Mutating a nanobody against a Bacillus I36 family protein

A tyrosine near the end of the target chain stood out in this binding site, with a cluster of nanobody side chains gathered around it. The target was a peptidase inhibitor family I36 protein from the Bacillus cereus group, possibly a single domain of it. All structures and outcomes here were computed, and none was tested at the bench.

Target sequence: MFYYEGINDYNNFIMRYGVNTFHEHSNGQGSYFTMSSGDSTNYVGDVWNDRVSSVTIAPRTLIILFSDRNFYGETHRVVNYGNSSKFYTLPRDWSDRTTSIETYNLA

Starting nanobody sequence: QLQLVESGGGLVQAGGSMRLSCAASGSSDNIMMGWHRQAPGKQRELVAAIVVGRPNYDDSVKGRFTISRDNTKNTVYLQMNSLKVEDTAVYYCARLDLGPDGDRRYWGQGTQVTVSS

A model of the two together, with the target as the first chain:
């Protein structure tokens, strides 16, 4: 059961309970977009193509990053088996390469 | 070399049911096995997958499709019920294996599912 107190609490709740955040900068700063665990996108869009540098991973979530559209190309896996969100800076060879994304709920 | 062999596609009327199968040859060391689809004029999209033993579904198929796995045969099944014309697509079996040299994504050849109204 979800509990919300205003718009800020709703956003915090989503970030804690199955919402993954994809950040422009390697330190988690800059612009961002989100995906709920279990969602996928076959293309992150022209604005975000090759721009993701770090990820805040929701609890019990597996994320697979792909270097090409439609889940093709090289892959990079990020996983959080824990109970709280986890920040992860992509390795140098994966910063600014992500084009499509799969996410999975492990809970 | 790992091969993914799909079966079970074809023509079905709306409201009907169909079951897809995907058998993998070789090792069973995988983190994910499941199904994507590509409708005419559309991009490929995830449908359902078993990831570390847990089913995951796209919202558009929840409650209508069921993914299952027979570990003894290294085979996954997609039971599709209450089919809609919008489910018409080529369905691709997909697998992600973990390996010491990195992860590997494998795709099947695809099987056509056509839902007529």
């Amino acid at each position: 059961m979800f509990y919300y107190e205003g718009i800020n609490d709703y956003n915090n709740f989503i970030m804690r309970y199955g919402v993954n955040t994809f950040h422009e900068h390697s330190n988690g700063q800059g612009s961002y977009f989100t995906m709920s665990s279990g969602d996928s996108t076959n293309y992150v869009g022209d604005v975000w193509n090759d721009r993701v540098s770090s990820v805040t991973i929701a609890p019990r979530t597996l994320i697979i990053l792909f270097s090409d559209r439609n889940f093709y190309g090289e892959t990079h896996r990020v996983v959080n088996y824990g109970n709280s969100s986890k920040f992860y800076t992509l390795p140098r060879d994966w910063s600014d390469r992500t084009t499509s994304i799969e996410t999975y709920n492990l809970a | 070399q790992l091969q993914l062999v799909e079966s079970g596609g074809g023509l079905v009327q709306a409201g009907g049911s169909m079951r897809l199968s995907c058998a993998a040859s070789g090792s069973s060391d995988n983190i994910m096995m499941g199904w994507h689809r590509q409708a005419p004029g559309k991009q490929r999209e995830l449908v359902a997958a078993i990831v570390v033993g847990r089913p995951n579904y796209d919202d558009s198929v929840k409650g209508r499709f069921t993914i299952s796995r027979d570990n003894t045969k290294n085979t996954v099944y997609l039971q599709m019920n209450s089919l809609k014309v919008e489910d018409t697509a080529v369905y691709y079996c997909a697998r992600l294996d973990l390996g010491p040299d990195g992860d590997r994504r494998y795709w099947g050849q695809g099987t056509q599912v056509t839902v007529s109204s």

Residues were numbered sequentially along each chain, without an antibody scheme, which made the tyrosine Tyr104. Against it lay the binder's Met32, Leu46, Ala49, Val51 and Asn56. The binder's third variable loop, CDR3, met the target's strands at Ile64, Phe66, Arg77 and Glu102, while its framework reached the target's loop residues Asn70, Phe71 and Tyr72. Each mutant was compared with the baseline, meaning the best design so far, initially the starting nanobody.

Next to the baseline, the mutant with isoleucine in place of Val51 was predicted to bind worse. This CDR2 valine had rested against the target's Tyr104 and Leu106. Isoleucine is also branched and hydrophobic but one carbon larger, so space may have been tight. The mutant could not be placed reliably on the target, which left that idea unconfirmed.

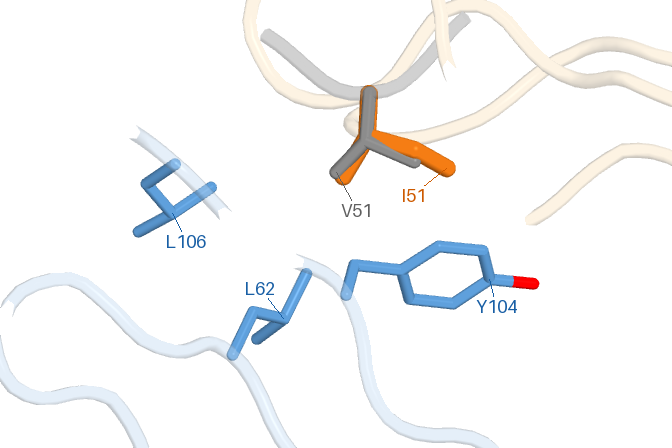
Isoleucine (orange) in place of the binder's Val51 (gray), with the target's Leu62, Tyr104 and Leu106 in blue. Dashes in these pictures mark polar contacts in a single prediction; the text follows the consensus of the predictions, so the two can differ.

Serine in place of Val51 appeared to compromise predicted binding. Again no dependable pose emerged. A small, polar serine would plausibly cover the target's Tyr104 and Leu106 less well than valine's two methyl groups did. Valine stayed.

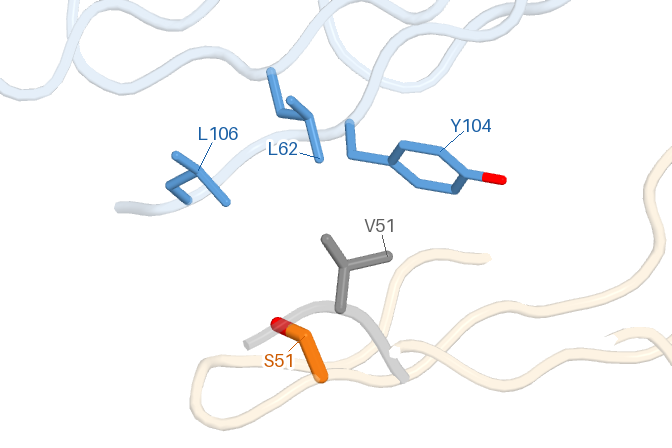
Serine in place of Val51, laid onto the earlier pose beside the target's Leu62, Tyr104 and Leu106.

Aspartate in place of Leu96 pushed predicted binding downward. The leucine, in CDR3, had made a hydrophobic contact with the target's Ile64. The mutant's position was uncertain, but burying a carboxylate against a nonpolar surface strips away its water with little in return, a likely cost here. Leucine was retained.

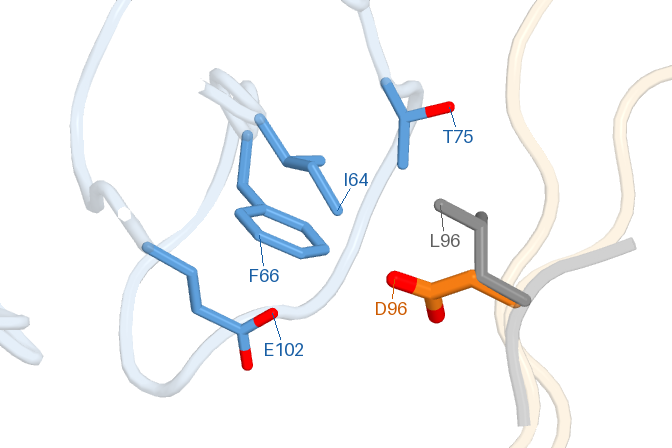
Aspartate in place of Leu96, laid onto the earlier pose beside the target's Ile64, Phe66, Thr75 and Glu102.

Serine in place of Val52 raised the binder's predicted affinity. This CDR2 valine had only grazed the target's Leu106, and serine found no lasting partner, while the binder's Arg105 lost contact with the target's Phe66. The contacts did not explain the gain, though a polar group may have suited a position largely outside the interface. Ser52 entered the baseline.

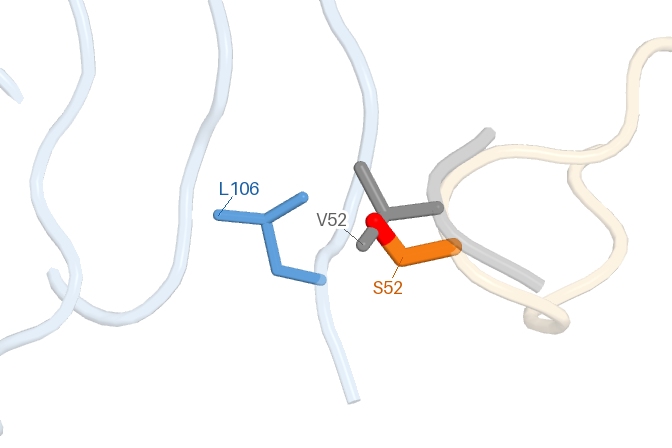
Serine in place of Val52, with the target's Leu106.

With tryptophan in place of Leu98, predicted binding improved. Both side chains, at this CDR3 position, lay against the target's Arg77. An indole ring offers a broad, electron-rich face to a positively charged arginine, which may have made it the better partner. Elsewhere, the binder's Val51 and Arg105 picked up contacts seen earlier, with the target's Leu106 and Phe66 respectively, and the binder's Met32 lost one with the target's Leu62. Trp98 was carried forward.

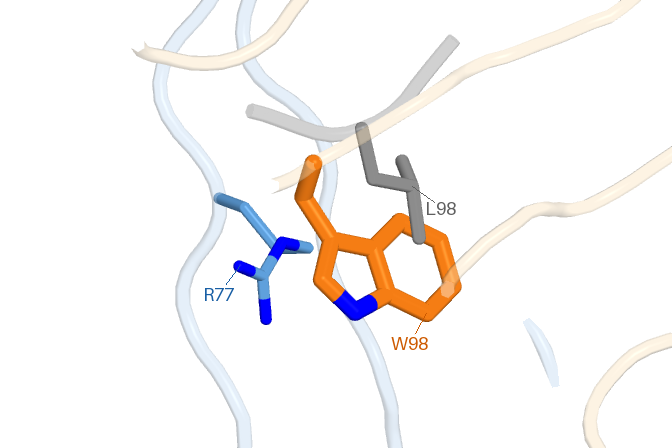
Tryptophan in place of Leu98, with the target's Arg77.

Within the binder's CDR2, glutamine in place of Asn56 decreased the computed affinity. Asparagine had touched the target's Tyr104 and Asn105 and hydrogen-bonded to the latter's backbone. Glutamine kept that bond and added another to the backbone of the target's Thr103, but the binder's Val51 and Arg54 both came away from the target's Leu106. The longer side chain may have bought its extra bond at the expense of its neighbors' fit. Asparagine remained.

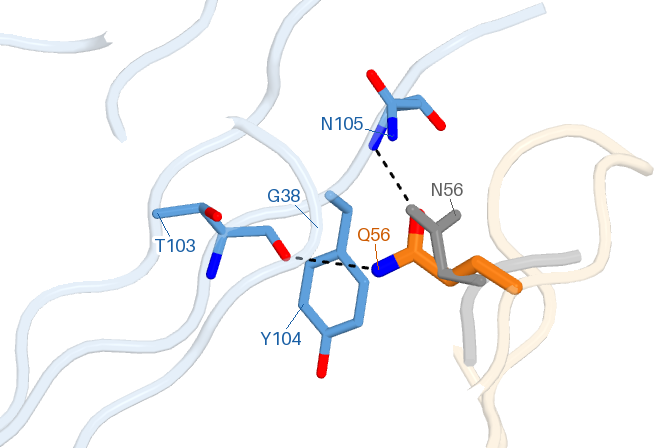
Glutamine in place of Asn56, with the target's Gly38, Thr103, Tyr104 and Asn105.

Compared with the baseline, the mutant carrying valine in place of Met32 was expected to bind better. The CDR1 methionine had reached the target's Ile64 and Tyr104, whereas valine touched only Tyr104. The binder's Trp98 now also met the target's Leu62, although its Gln43 left the target's Asn42. A shorter, less flexible side chain has less freedom to lose on binding, and it may also have let the tryptophan settle. Val32 was kept.

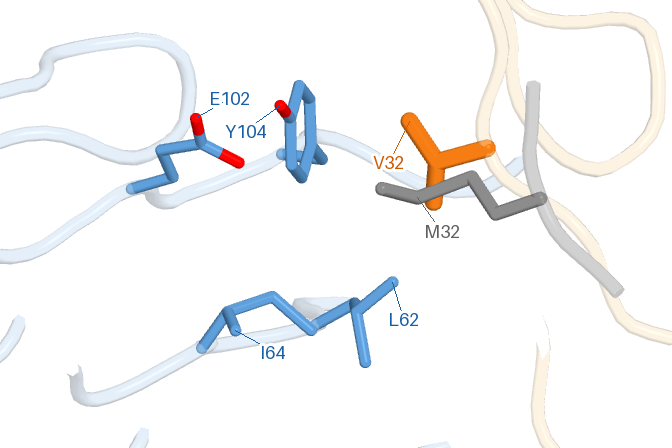
Valine in place of Met32, with the target's Leu62, Ile64, Glu102 and Tyr104.

Tyrosine in place of Asn56 appeared to compromise predicted binding severely. In this baseline, asparagine hydrogen-bonded to both the backbone and the side chain of the target's Asn105. Tyrosine preserved only the backbone bond and extended to the target's Gly38. The binder's framework shifted too: Leu46 parted from the target's Ser40 and Tyr104, and Gln43 moved its hydrogen bond from the target's Asn70 to Asn42. The ring was probably too bulky, and the mutation was dropped.

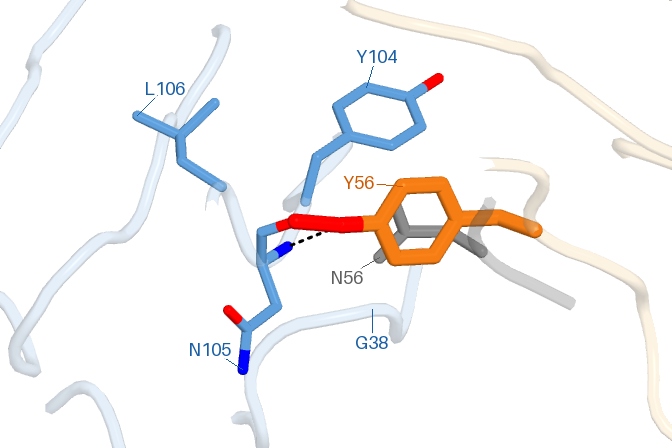
Tyrosine in place of Asn56, with the target's Gly38, Tyr104, Asn105 and Leu106.

Tyrosine in place of Ile31 pushed modelled binding upward. This CDR1 isoleucine had touched the target's Leu62 at the start, but by now it made no consistent contact with the target, and neither did tyrosine. The interface therefore offered no explanation. Tyr31 joined the baseline.

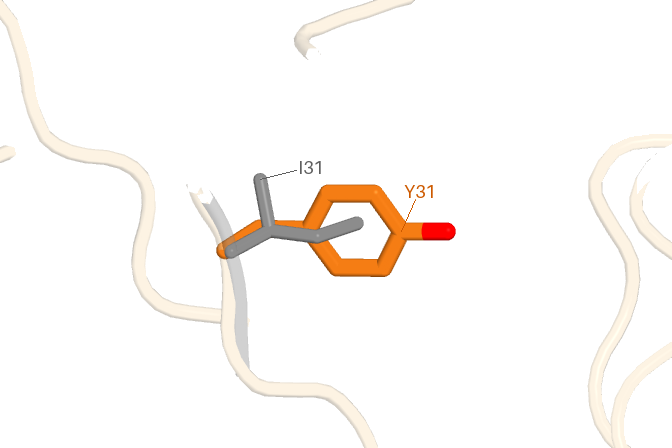
Tyrosine in place of Ile31, with no target residue near enough to be drawn.

Histidine in place of Val51 lowered predicted affinity sharply. It still reached the target's Leu106 but gave up Tyr104. The binder's Arg44 also lost a backbone hydrogen bond with the target's Asn70, and its Leu96 separated from the target's Thr75. Together with isoleucine and serine, this larger, polar ring suggested a spot that favored both valine's size and its hydrophobicity. The baseline stood.

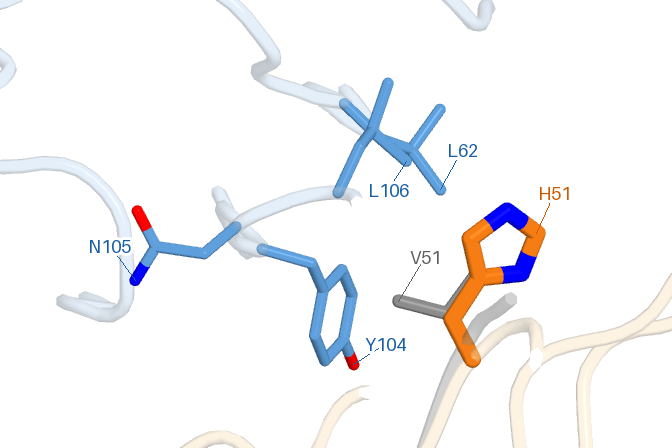
Histidine in place of Val51, with the target's Leu62, Tyr104, Asn105 and Leu106.

With phenylalanine in place of Asp103, predicted binding deteriorated greatly. The CDR3 aspartate had formed a salt bridge with the target's Arg77. Phenylalanine lay against that arginine and the target's Thr75 but could not pair with the charge, and among other losses the binder's Trp107 left the target's Phe71. New nonpolar contact seemed a poor exchange for the ion pair, even though an aromatic ring had helped at binder position 98 beside the same arginine. Aspartate stayed.

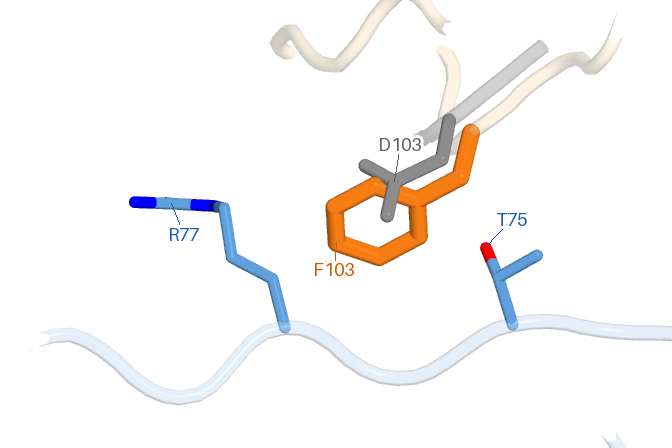
Phenylalanine in place of Asp103, with the target's Thr75 and Arg77.

Within the binder, leucine in place of Asn56 greatly decreased the expected affinity. Leucine touched the target's Gly38, Asp39, Glu102 and Tyr104, but the hydrogen bonds to its Asn105 vanished. The binder's Gln43 and Arg44 also lost contacts with the target's Asn70, though its Arg54 gained a bond to the backbone of the target's Ala107. Since leucine is close to asparagine in size, polarity probably mattered as well as bulk. The mutation was discarded.

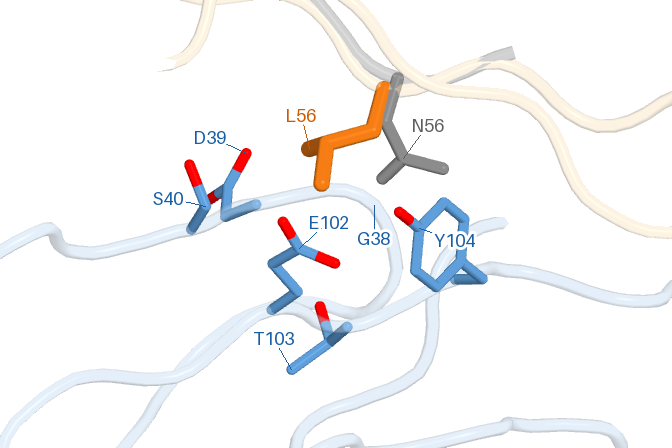
Leucine in place of Asn56, with the old binder laid onto the new pose near the target's Gly38, Asp39, Glu102 and Tyr104.

Next to the baseline, the mutant with proline in place of Arg54 was predicted to bind far worse. This CDR2 arginine had stretched along the target's tail of Asn105, Leu106 and Ala107, whereas proline merely brushed Asn105. The lost coverage was a likely cause, and proline's constrained backbone may also have distorted the loop. Arginine was retained.

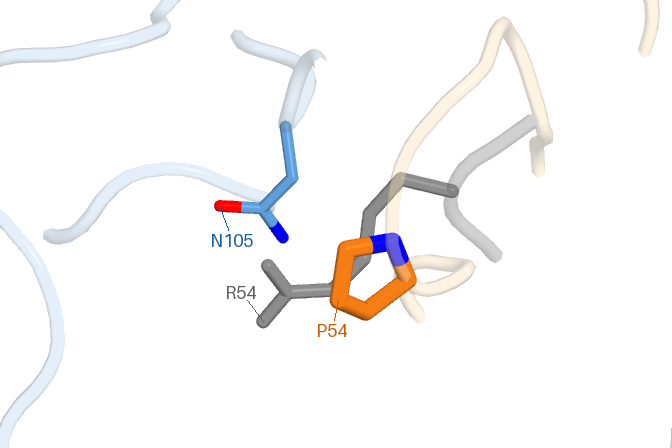
Proline in place of Arg54, with the old binder laid onto the new pose near the target's Asn105.

Tyrosine in place of Asn56, now in the baseline containing Tyr31, appeared to weaken computed binding drastically. As before, it kept the bond to the backbone of the target's Asn105 and lost the one to the side chain. This time the binder's Arg54 slipped off the target's Leu106, and its Asp59 moved away from the target's like-charged Asp39. Different distant changes with the same outcome pointed to a local misfit. Asparagine again remained.

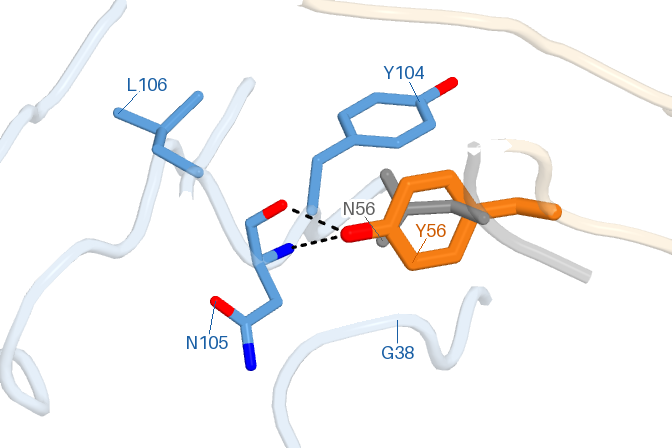
Tyrosine in place of Asn56, beside the target's Gly38, Tyr104, Asn105 and Leu106.

Threonine in place of Leu96 pushed predicted binding steeply downward. Leucine had by then spanned the target's Ile64 and Thr75, and the mutant gave no trustworthy pose to inspect. Threonine and aspartate are both smaller and more polar than leucine, so this patch seemed to need a sizeable hydrophobic partner. Leucine stayed.

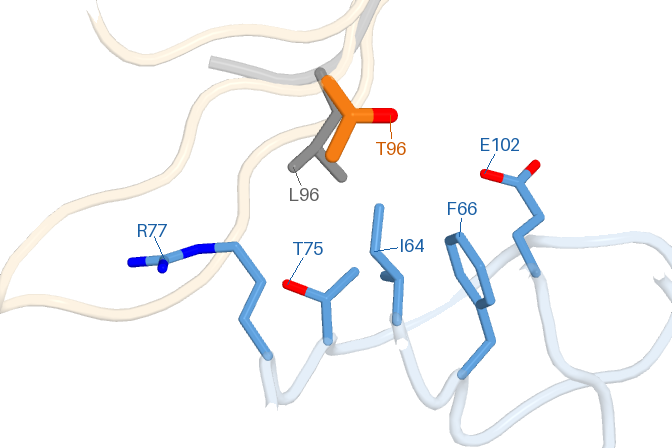
Threonine in place of Leu96, laid onto the earlier pose near the target's Ile64, Phe66 and Thr75.

Methionine in place of Arg105 left predicted affinity about unchanged. The CDR3 arginine had leaned on the target's Phe66 and formed a salt bridge with its Glu102. Methionine kept only the ring contact, while other contacts came and went, with the binder's Arg44 reaching the target's Phe71 and Tyr72 and its Trp107 leaving that tyrosine. Either this salt bridge contributed little or the rearrangement compensated for it. The baseline kept arginine.

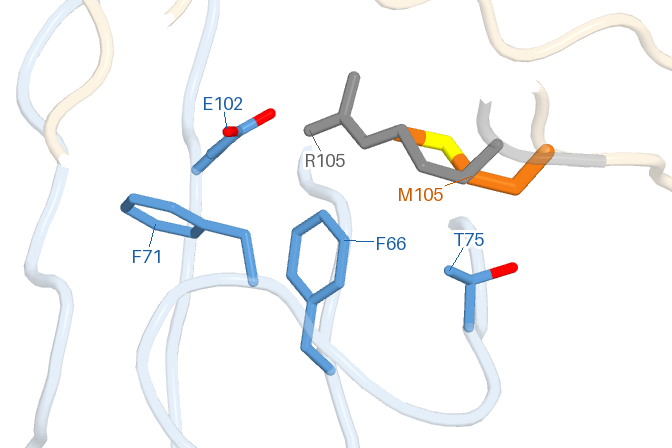
Methionine in place of Arg105, with the target's Phe66, Phe71, Thr75 and Glu102.

The best design overall carried Tyr31, Val32, Ser52 and Trp98, and it was predicted to bind far better than the starting nanobody.

Final nanobody sequence: QLQLVESGGGLVQAGGSMRLSCAASGSSDNYVMGWHRQAPGKQRELVAAIVSGRPNYDDSVKGRFTISRDNTKNTVYLQMNSLKVEDTAVYYCARLDWGPDGDRRYWGQGTQVTVSS

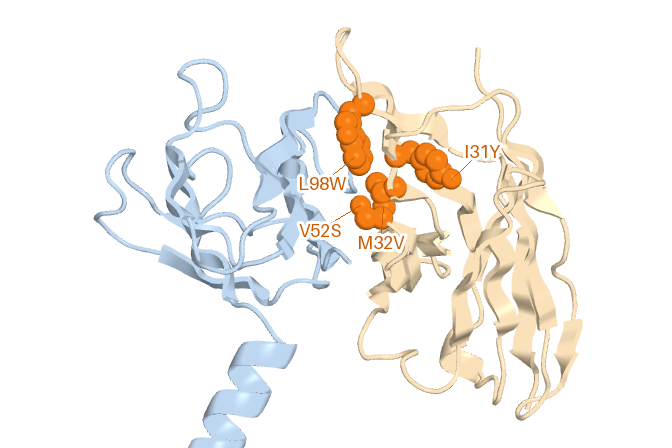
The whole final complex, with the target pale blue, the binder pale orange and the side chains that differ from the start as orange spheres.

The predictions favored a close fit around the target's Tyr104 and the tail beyond it. On the binder, that meant compact valines at 32 and 51, a long arginine at 54 and a small, hydrogen-bonding asparagine at 56. In CDR3 they favored leucine at 96 over the target's Ile64 and Thr75, with tryptophan at 98 and aspartate at 103 sharing the target's Arg77. Binder position 105 accepted either of the long side chains tried against the target's Phe66. The binder's Tyr31 and Ser52 were preferred without lasting contacts, and its framework residues His36, Gln43, Arg44, Leu46 and Trp107 lined the interface but were never varied.

In the binder, the predictions argued against enlarging position 51 or making it polar, putting proline at 54, using longer or nonpolar side chains at 56, placing small polar ones at 96, and trading the negative charge at 103 for a ring.